The target was a DUF2383 domain-containing protein from Verrucomicrobiaceae.

Target sequence: MNATHECIDVCNSLLRGELSAIETYEQALEKFENDAERSALRAIQNDHQNSAARLREHLVDMEAEPATESGAWGTFAKAVEGTAKMLGESPALAALKQGEEHGIDEYEEALRNEGVMDEIKTVIRQQLLPPLSEHVAALDRLRAR

Its binding site was almost entirely helical, with a stretch of aromatic and aliphatic side chains bordered by polar and charged ones. The starting design, a minibinder of 64 residues, laid two helices across this surface.

Starting sequence: MMSEEEREKKKEEVLKGIKKIEKMRKGFEKMAEINPDPLRREYEQYARLAKKLIKLLKEFYREL

Structure prediction before any mutation:
């Protein structure tokens, strides 16, 4: 199997996840009016924007076409967040947290994938994965309020 | 305090959202069944998270 093809597929899958997160946080922000809560959610969204940009750069370096839309996953994630928001702020934050934990699982799976280039694994370990743990903690703190 | 009318309308809208999400989960499972890797794996991941999120939403719904 061509390692470049597998690496491209994984990077685009991860990029679609990041694009979905960006969209989901934008939708979630519609529910929250408190300035501190909005600032925390926007900071998380910005991390996802940076992660998406990093994945896009690597896809371009591999001469691949980066995903431009979150696809069916993004549609699903927005439906979940929209429904969770109707239940309240705590359910909305809980749904976002589940998404972050799923993202952690996806990045960890990529680290175990022999088709993913070592250069990409280094980026995942150093730049893409650590923010997600911080996001989970931040969302837990917002929910505990 | 939420009125009874507001609570019933909220229940109806949330239930509609959950049913839509369940249809999407079933679609992810179907896509995983009919596609080879890498799409199979991607849709399996989507289905797994979908199951967790539906469970989460139902738990909150029961508290209404």
């Amino acid at each position: 199997m061509n390692a470049t093809h597998e690496c491209i597929d994984v990077c685009n899958s991860l990029l679609r996840g990041e694009l979905s997160a960006i969209e989901t946080y934008e939708q979630a922000l519609e529910k929250f009016e408190n300035d501190a809560e909005r600032s925390a959610l926007r900071a998380i969204q910005n991390d996802h924007q940076n992660s998406a940009a990093r994945l896009r750069e690597h896809l371009v370096d591999m001469e691949a076409e980066p995903a431009t839309e979150s696809g069916a996953w993004g549609t699903f994630a927005k439906a979940v967040e929209g429904t969770a928001k109707m239940l309240g702020e705590s359910p909305a934050l809980a749904a976002l947290k589940q998404g972050e934990e799923h993202g952690i699982d996806e990045y960890e799976e990529a680290l175990r994938n022999e088709g993913v280039m070592d250069e990409i694994k280094t980026v995942i370990r150093q730049q893409l994965l650590p923010p997600l743990s911080e996001h989970v903690a931040a969302l837990d703190r917002l929910r505990a309020r | 305090m939420m009125s009874e009318e507001e609570r019933e309308k909220k229940k109806e809208e949330v239930l509609k959202g959950i049913k839509k999400i369940e249809k999407m989960r079933k679609g992810f499972e179907k896509m995983a069944e009919i596609n080879p890797d890498p799409l199979r794996r991607e849709y399996e991941q989507y289905a797994r998270l979908a199951k967790k999120l539906i469970k989460l939403l139902k738990e909150f719904y029961r508290e209404l």

On the target, the nonpolar stretch ran from W73 and F76 through V80 to M86 and L87, and the border included R16, Q98, H102 and E109. All structures and outcomes described here were computed by a model, and none was measured. Each design introduced mutations into the running best, the most favorably predicted binder up to that point.

## Design 1: L53D and L57Y

Two leucines in the binder's second helix were replaced. L53 had rested against target F76, V80, A95 and Q98, and L57 against target T83 and A84. The model predicted that the pair weakened the interface.

D53 kept the contact with target V80 and hydrogen-bonded to Q98, but left F76 and A95. Y57 added hydrogen bonds to the target backbone at V80 and A84. Placing a carboxylate among nonpolar groups may have cost more than these bonds returned, although neither mutation was tested alone.

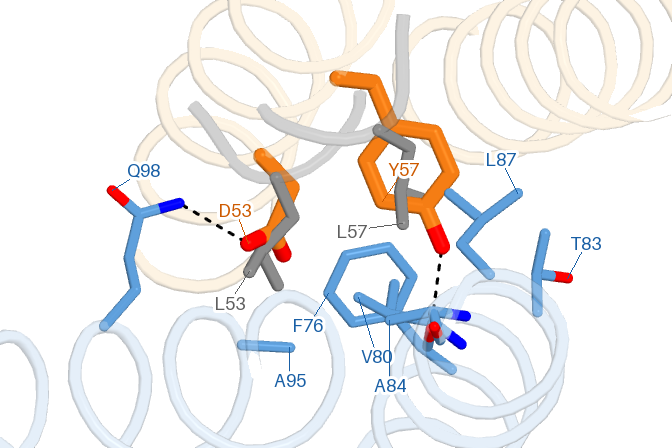
L53D and L57Y near target F76, V80, A84 and Q98, with old side chains in gray, new ones in orange and target residues in blue. Only one of the repeated predictions is pictured each time, with dashes for its possible hydrogen bonds; the text counts only contacts that most of the models share.

## Design 2: L49Y and F60W

In the second helix, binder L49 had touched target W73, Q98 and H102, while binder F60 had touched target L87, P91 and A94. With both enlarged, the design roughly matched the running best in the predictions and was not retained.

Y49 hydrogen-bonded to target D105 and to the backbone of E101 and H102, and W60 kept the phenylalanine's partners. Such additional bonds may have done little more than replace bonds to water.

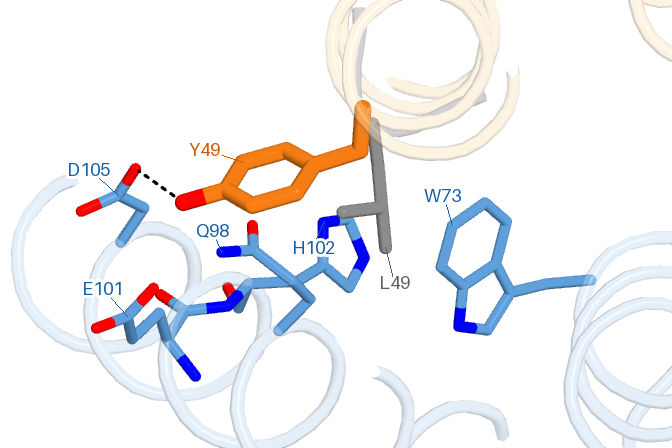
L49Y with target W73, Q98, E101, H102 and D105.

## Design 3: E13I

E13, in the binder's first helix, had lain against target M86. With isoleucine in its place, binding was expected to be poorer.

I13 still touched the methionine, but neighboring binder V14 no longer did. A more hydrophobic side chain had thus gained no new partner, and the contacts offered little further explanation.

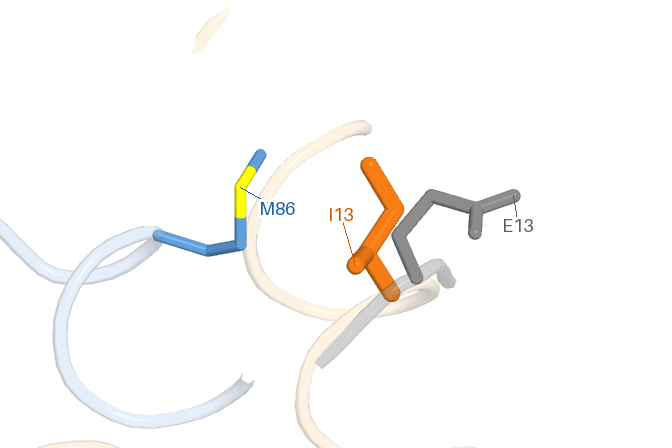
E13I beside target M86.

## Design 4: V14I and F60W

Binder V14 had met target M86 and L87 from the first helix, and binder F60 had met target L87, P91 and A94 from the second. According to the model, enlarging both weakened the interface greatly.

I14 retained only target L87, a contact that binder L64 lost, while W60 kept the same partners as before. Since F60W had been tolerated in design 2, the extra methyl group at position 14 was the likelier cause, though it was not isolated.

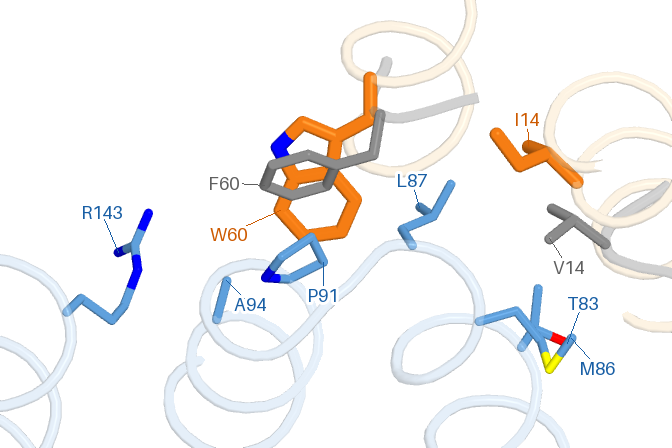
V14I and F60W around target M86, L87, P91 and A94.

## Design 5: K10H and V14T

In the first helix, binder K10 had only grazed target M86, whereas binder V14 had contacted both M86 and L87. The double mutant was computed to stand about level with the running best, which stayed in place.

T14 touched only target L87, but H10 lay against target M86 and hydrogen-bonded to its backbone. Threonine's similarity in shape to valine may have made it acceptable, or a gain from histidine may have hidden a loss.

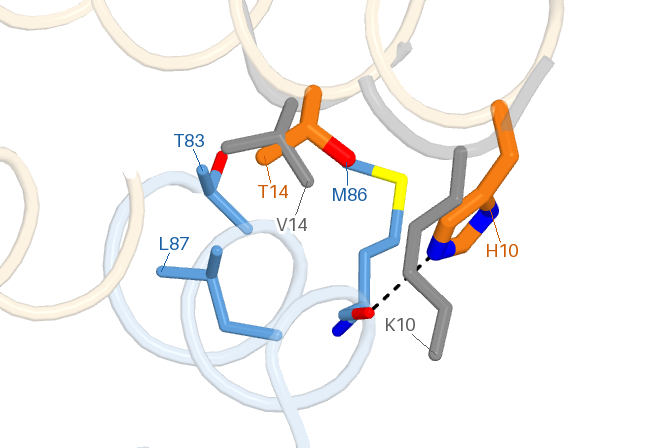
K10H and V14T near target T83, M86 and L87.

## Design 6: R48K and L53V

Binder R48 had made only glancing contact with target E109, while binder L53 had sat among target F76, V80, A95 and Q98. With both second-helix residues shortened, binding was predicted to be comparable, and the starting design remained the running best.

K48 had no stable partner, and V53 kept all the leucine's contacts except target A95. A smaller side chain apparently sufficed at position 53 when it remained nonpolar.

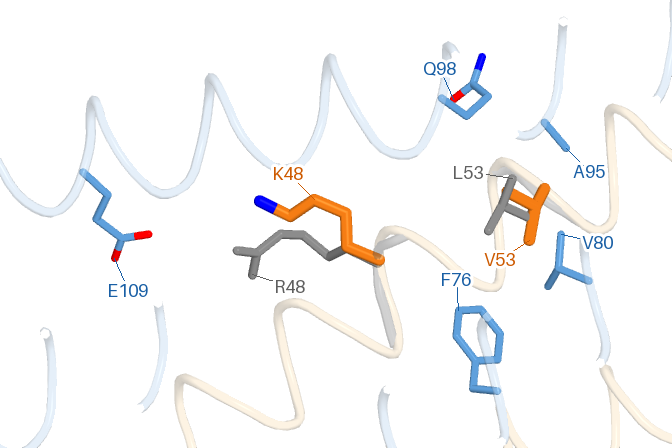
R48K and L53V with target F76, V80, Q98 and E109.

## Design 7: F28L

The ring of F28, in the binder's first helix, had leaned on target W73 and F76. The model indicated that leucine weakened the interface severely.

L28 made no lasting contact with the target, and binder I21 and A50 also lost touch with target F76. The phenylalanine probably supplied both the reach and the flat surface needed to meet the aromatic pair, helping to seat the surrounding residues.

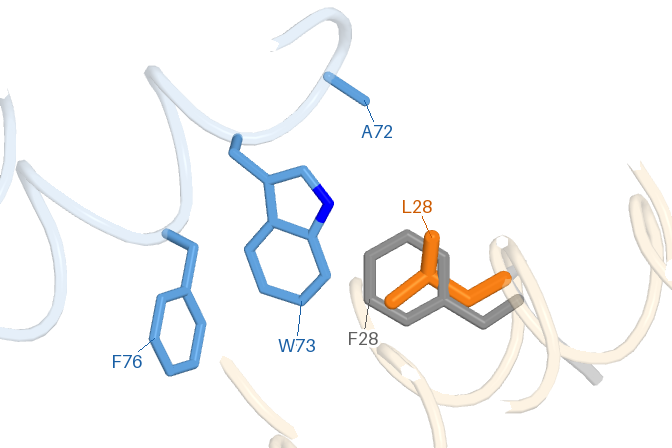
F28L opposite target A72, W73 and F76.

## Design 8: E42T and L57S

Toward opposite ends of the second helix, binder E42 had formed a salt bridge with target R16, and binder L57 had covered target T83 and A84. In the predictions, this pair of mutations fell far below the running best.

The model could not place the binder reliably, so no new contacts could be assigned. Removing a charge pair and a hydrophobic contact together may have loosened the helix at both ends.

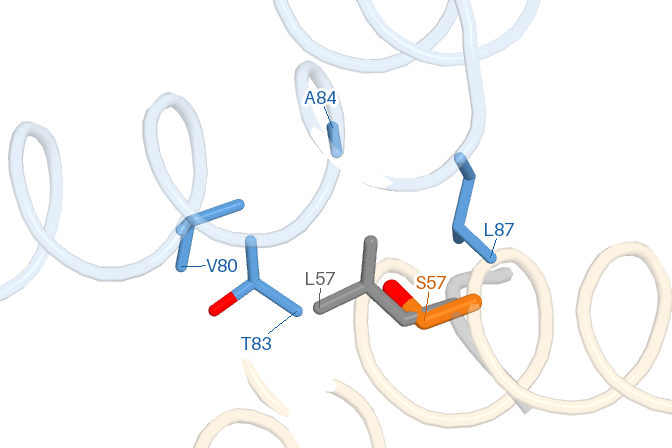
L57S with target V80, T83, A84 and L87.

## Design 9: M2L and L49Y

Binder M2, in the N-terminal loop, had no regular partner, while binder L49 had touched target W73, Q98 and H102. With these mutations, binding was expected to be better, and both were carried forward in the new running best.

L2 stayed out of the interface. Y49 preserved the leucine's contacts, added target E101 and hydrogen-bonded to the backbone of Q98. A ring tipped with a hydroxyl plausibly suited this partly polar patch, although L49Y had brought no net gain alongside F60W, and a contribution from M2L could not be excluded.

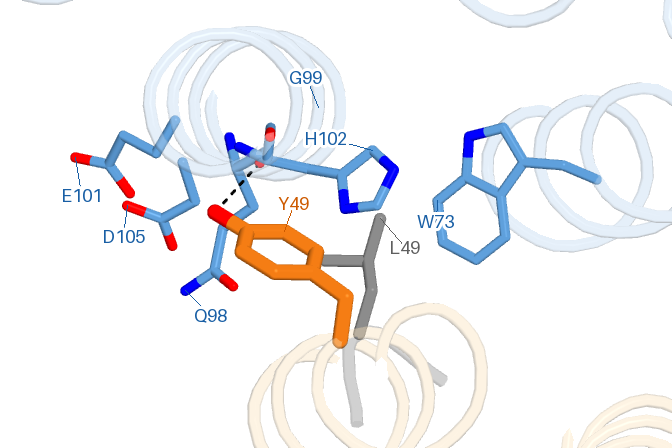
L49Y among target W73, Q98, E101 and H102.

## Design 10: V14I and L39F

Binder V14 had contacted target M86 and L87, whereas binder L39, early in the second helix, had no consistent contact. The modelled interface became much weaker with the two mutations.

F39 found no partner, and I14 again retained only target L87. Farther along, binder I21 lost target A79 and binder F28 lost target W73. A second large setback involving V14I suggested that added bulk there disturbed the seating of the first helix.

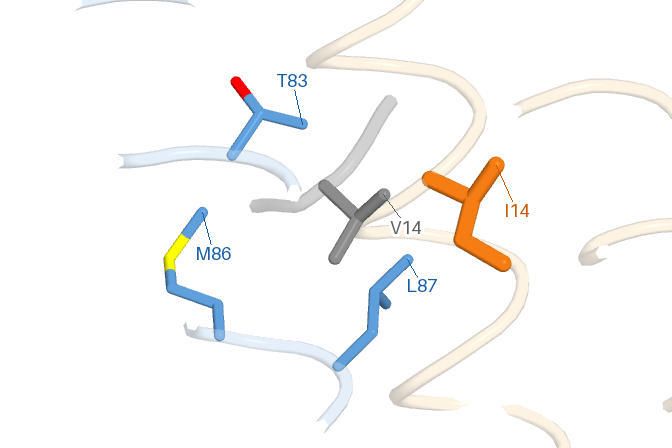
V14I beside target T83, M86 and L87.

## Design 11: F28Y

In the running best, binder F28 touched target A72, W73 and F76. Adding a hydroxyl to its ring gave a design predicted to underperform that binder.

Y28 kept both aromatic partners and hydrogen-bonded to the backbone of target A72. The contacts did not explain the decline, though stripping water from the hydroxyl may have cost more than the bond repaid.

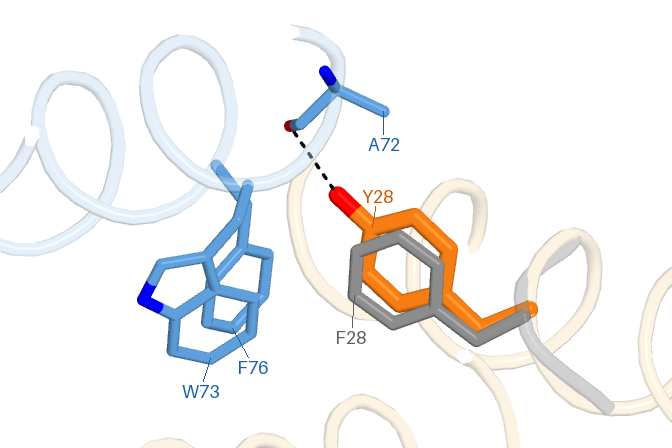
F28Y against target A72, W73 and F76.

## Design 12: I21W and A50I

Binder I21, in the first helix, had fitted against target F76, A79 and V80, and binder A50 had reached the same F76 from the second. With both enlarged, binding was predicted to be far poorer.

I50 still touched target F76, but W21 lay on target K78, A79 and G82 and hydrogen-bonded to T83. Binder M24 lost target F76, and binder F28 lost target W73. The center of the interface probably lacked room for the combined bulk.

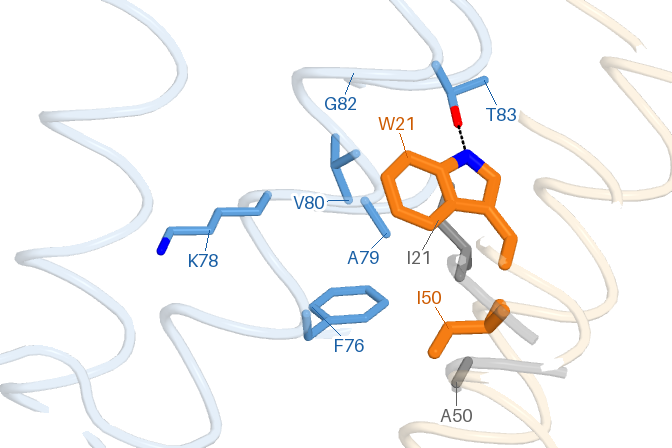
I21W and A50I near target F76, K78, A79, G82 and T83.

## Design 13: Y46L

Y46, in the binder's second helix, had rested on target W73. The model found the interface about as strong with leucine, and the mutation was not kept.

L46 maintained that contact. Elsewhere, binder Q45 traded packing against target H102 for a hydrogen bond to E109, and binder F28 lost target A72 and W73. The tyrosine seemed to provide little that a smaller hydrophobic residue could not.

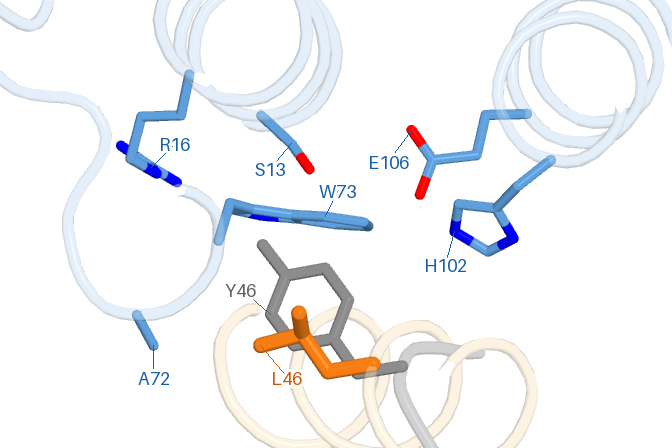
Y46L with target W73, H102 and E106.

## Design 14: V14S and I21W

Both mutations lay in the first helix, where binder V14 had touched target M86 and L87, and binder I21 had touched target F76, A79 and V80. The computed result was far behind the running best.

S14 merely brushed target L87, and W21 held only target A79. Serine was probably too small and polar for its patch, and tryptophan too large for its own, but their shares of the loss could not be separated.

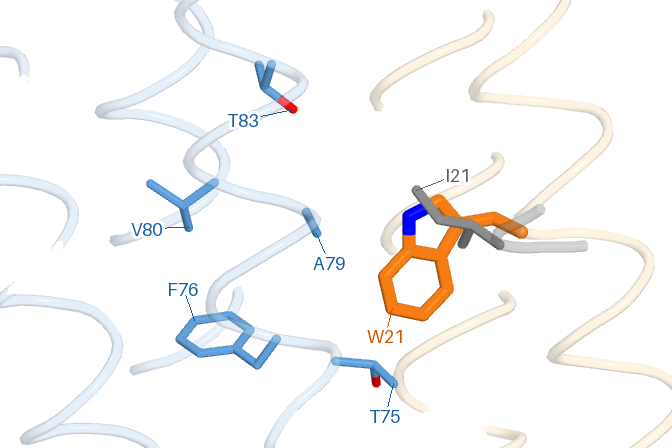
I21W over target F76, A79 and V80.

## Design 15: K10H and L53V

In the running best, binder K10 hydrogen-bonded to the backbone of target M86, and binder L53 contacted target W73, F76, V80, A95 and Q98. With both replaced, binding was expected to improve, and this design became the running best.

H10 kept the backbone bond and added packing against target M86, while V53 touched just target F76 and V80. Binder I21 gained target T83, and binder L57 shifted from that threonine to target L87. Each mutation had earlier appeared in a neutral pair. Here they may have let the helices settle more favorably, but neither could be credited alone.

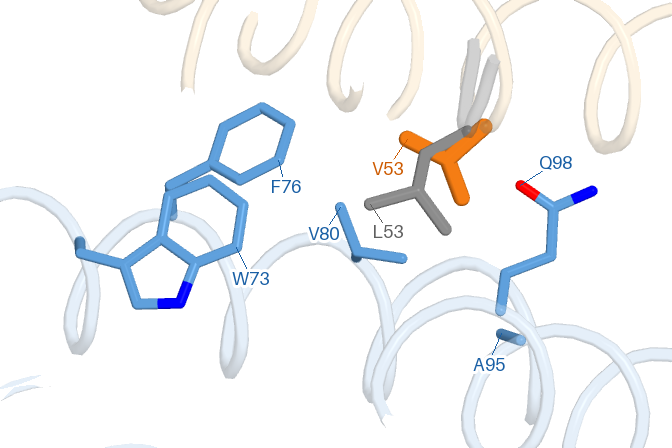
L53V with target W73, F76, V80, A95 and Q98.

## Design 16: Y46W

Binder Y46 still had target W73 as its only partner. The model predicted that tryptophan strengthened the interface, and the mutation was carried forward.

W46 spanned target W73, F76 and H102 and hydrogen-bonded to E106. Nearby, binder E42 gained contacts with target S13 and W73. The broad indole, with its NH donor, probably joined the aromatic patch to the polar border in a way that neither tyrosine nor leucine had.

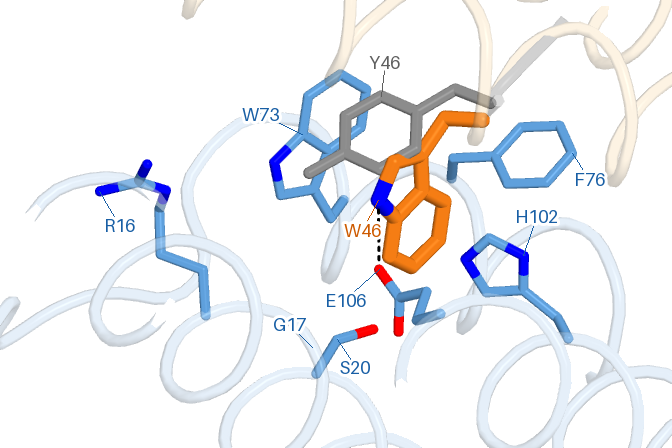
Y46W among target W73, F76, H102 and E106.

## Design 17: M24I and E42I

Binder M24, in the first helix, had lain on target F76 and A79. Binder E42 had hydrogen-bonded to target S13 and W73 and formed a salt bridge with R16. With isoleucine at both positions, the design was predicted to underperform the running best.

I24 kept only target F76, and I42 scarcely reached target S13. Loss of the glutamate's polar network was a likely cause, although reduced packing at position 24 may have contributed.

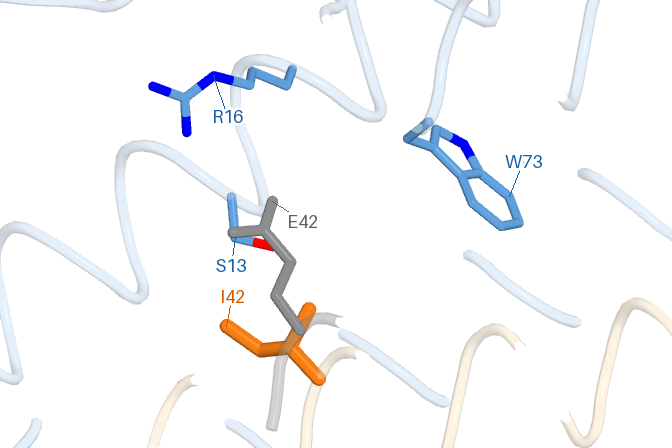
E42I near target S13, R16 and W73.

## The final design and the target's preferences

Design 16 was the best overall. It carried M2L, K10H, Y46W, L49Y and L53V, had a confidently modelled interface, and was predicted to bind far better than the starting design.

Final sequence: MLSEEEREKHKEEVLKGIKKIEKMRKGFEKMAEINPDPLRREYEQWARYAKKVIKLLKEFYREL

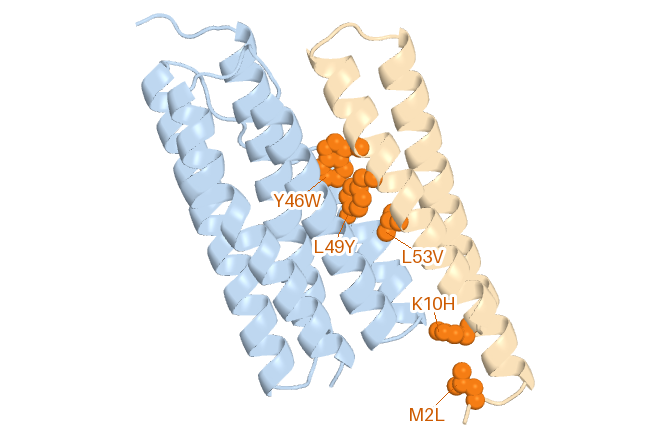
The final complex, with the target in pale blue, the binder in pale orange and side chains that differ from the start as orange spheres.

The predictions favored a binder that surrounded target W73 and F76 with aromatic rings: phenylalanine at position 28, tryptophan at 46 and, less clearly isolated, tyrosine at 49. Beside these, they favored modest aliphatic side chains, with binder I21 and V53 over target V80 and binder V14 against target M86 and L87. Binder H10, L57 and F60 completed the packing at that end. At the polar border, the preferred design paired binder E42 with target R16, and binder R41, R48 and K52 with target E6, E109 and D105, respectively.

The predictions disfavored leucine or tyrosine at binder position 28 and isoleucine at 13. Paired mutations also argued, less directly, against extra bulk at 14 and 21, a charge at 53, and removal of the glutamate at 42. New hydrogen bonds accompanied predicted gains only where the nonpolar packing around them was largely preserved.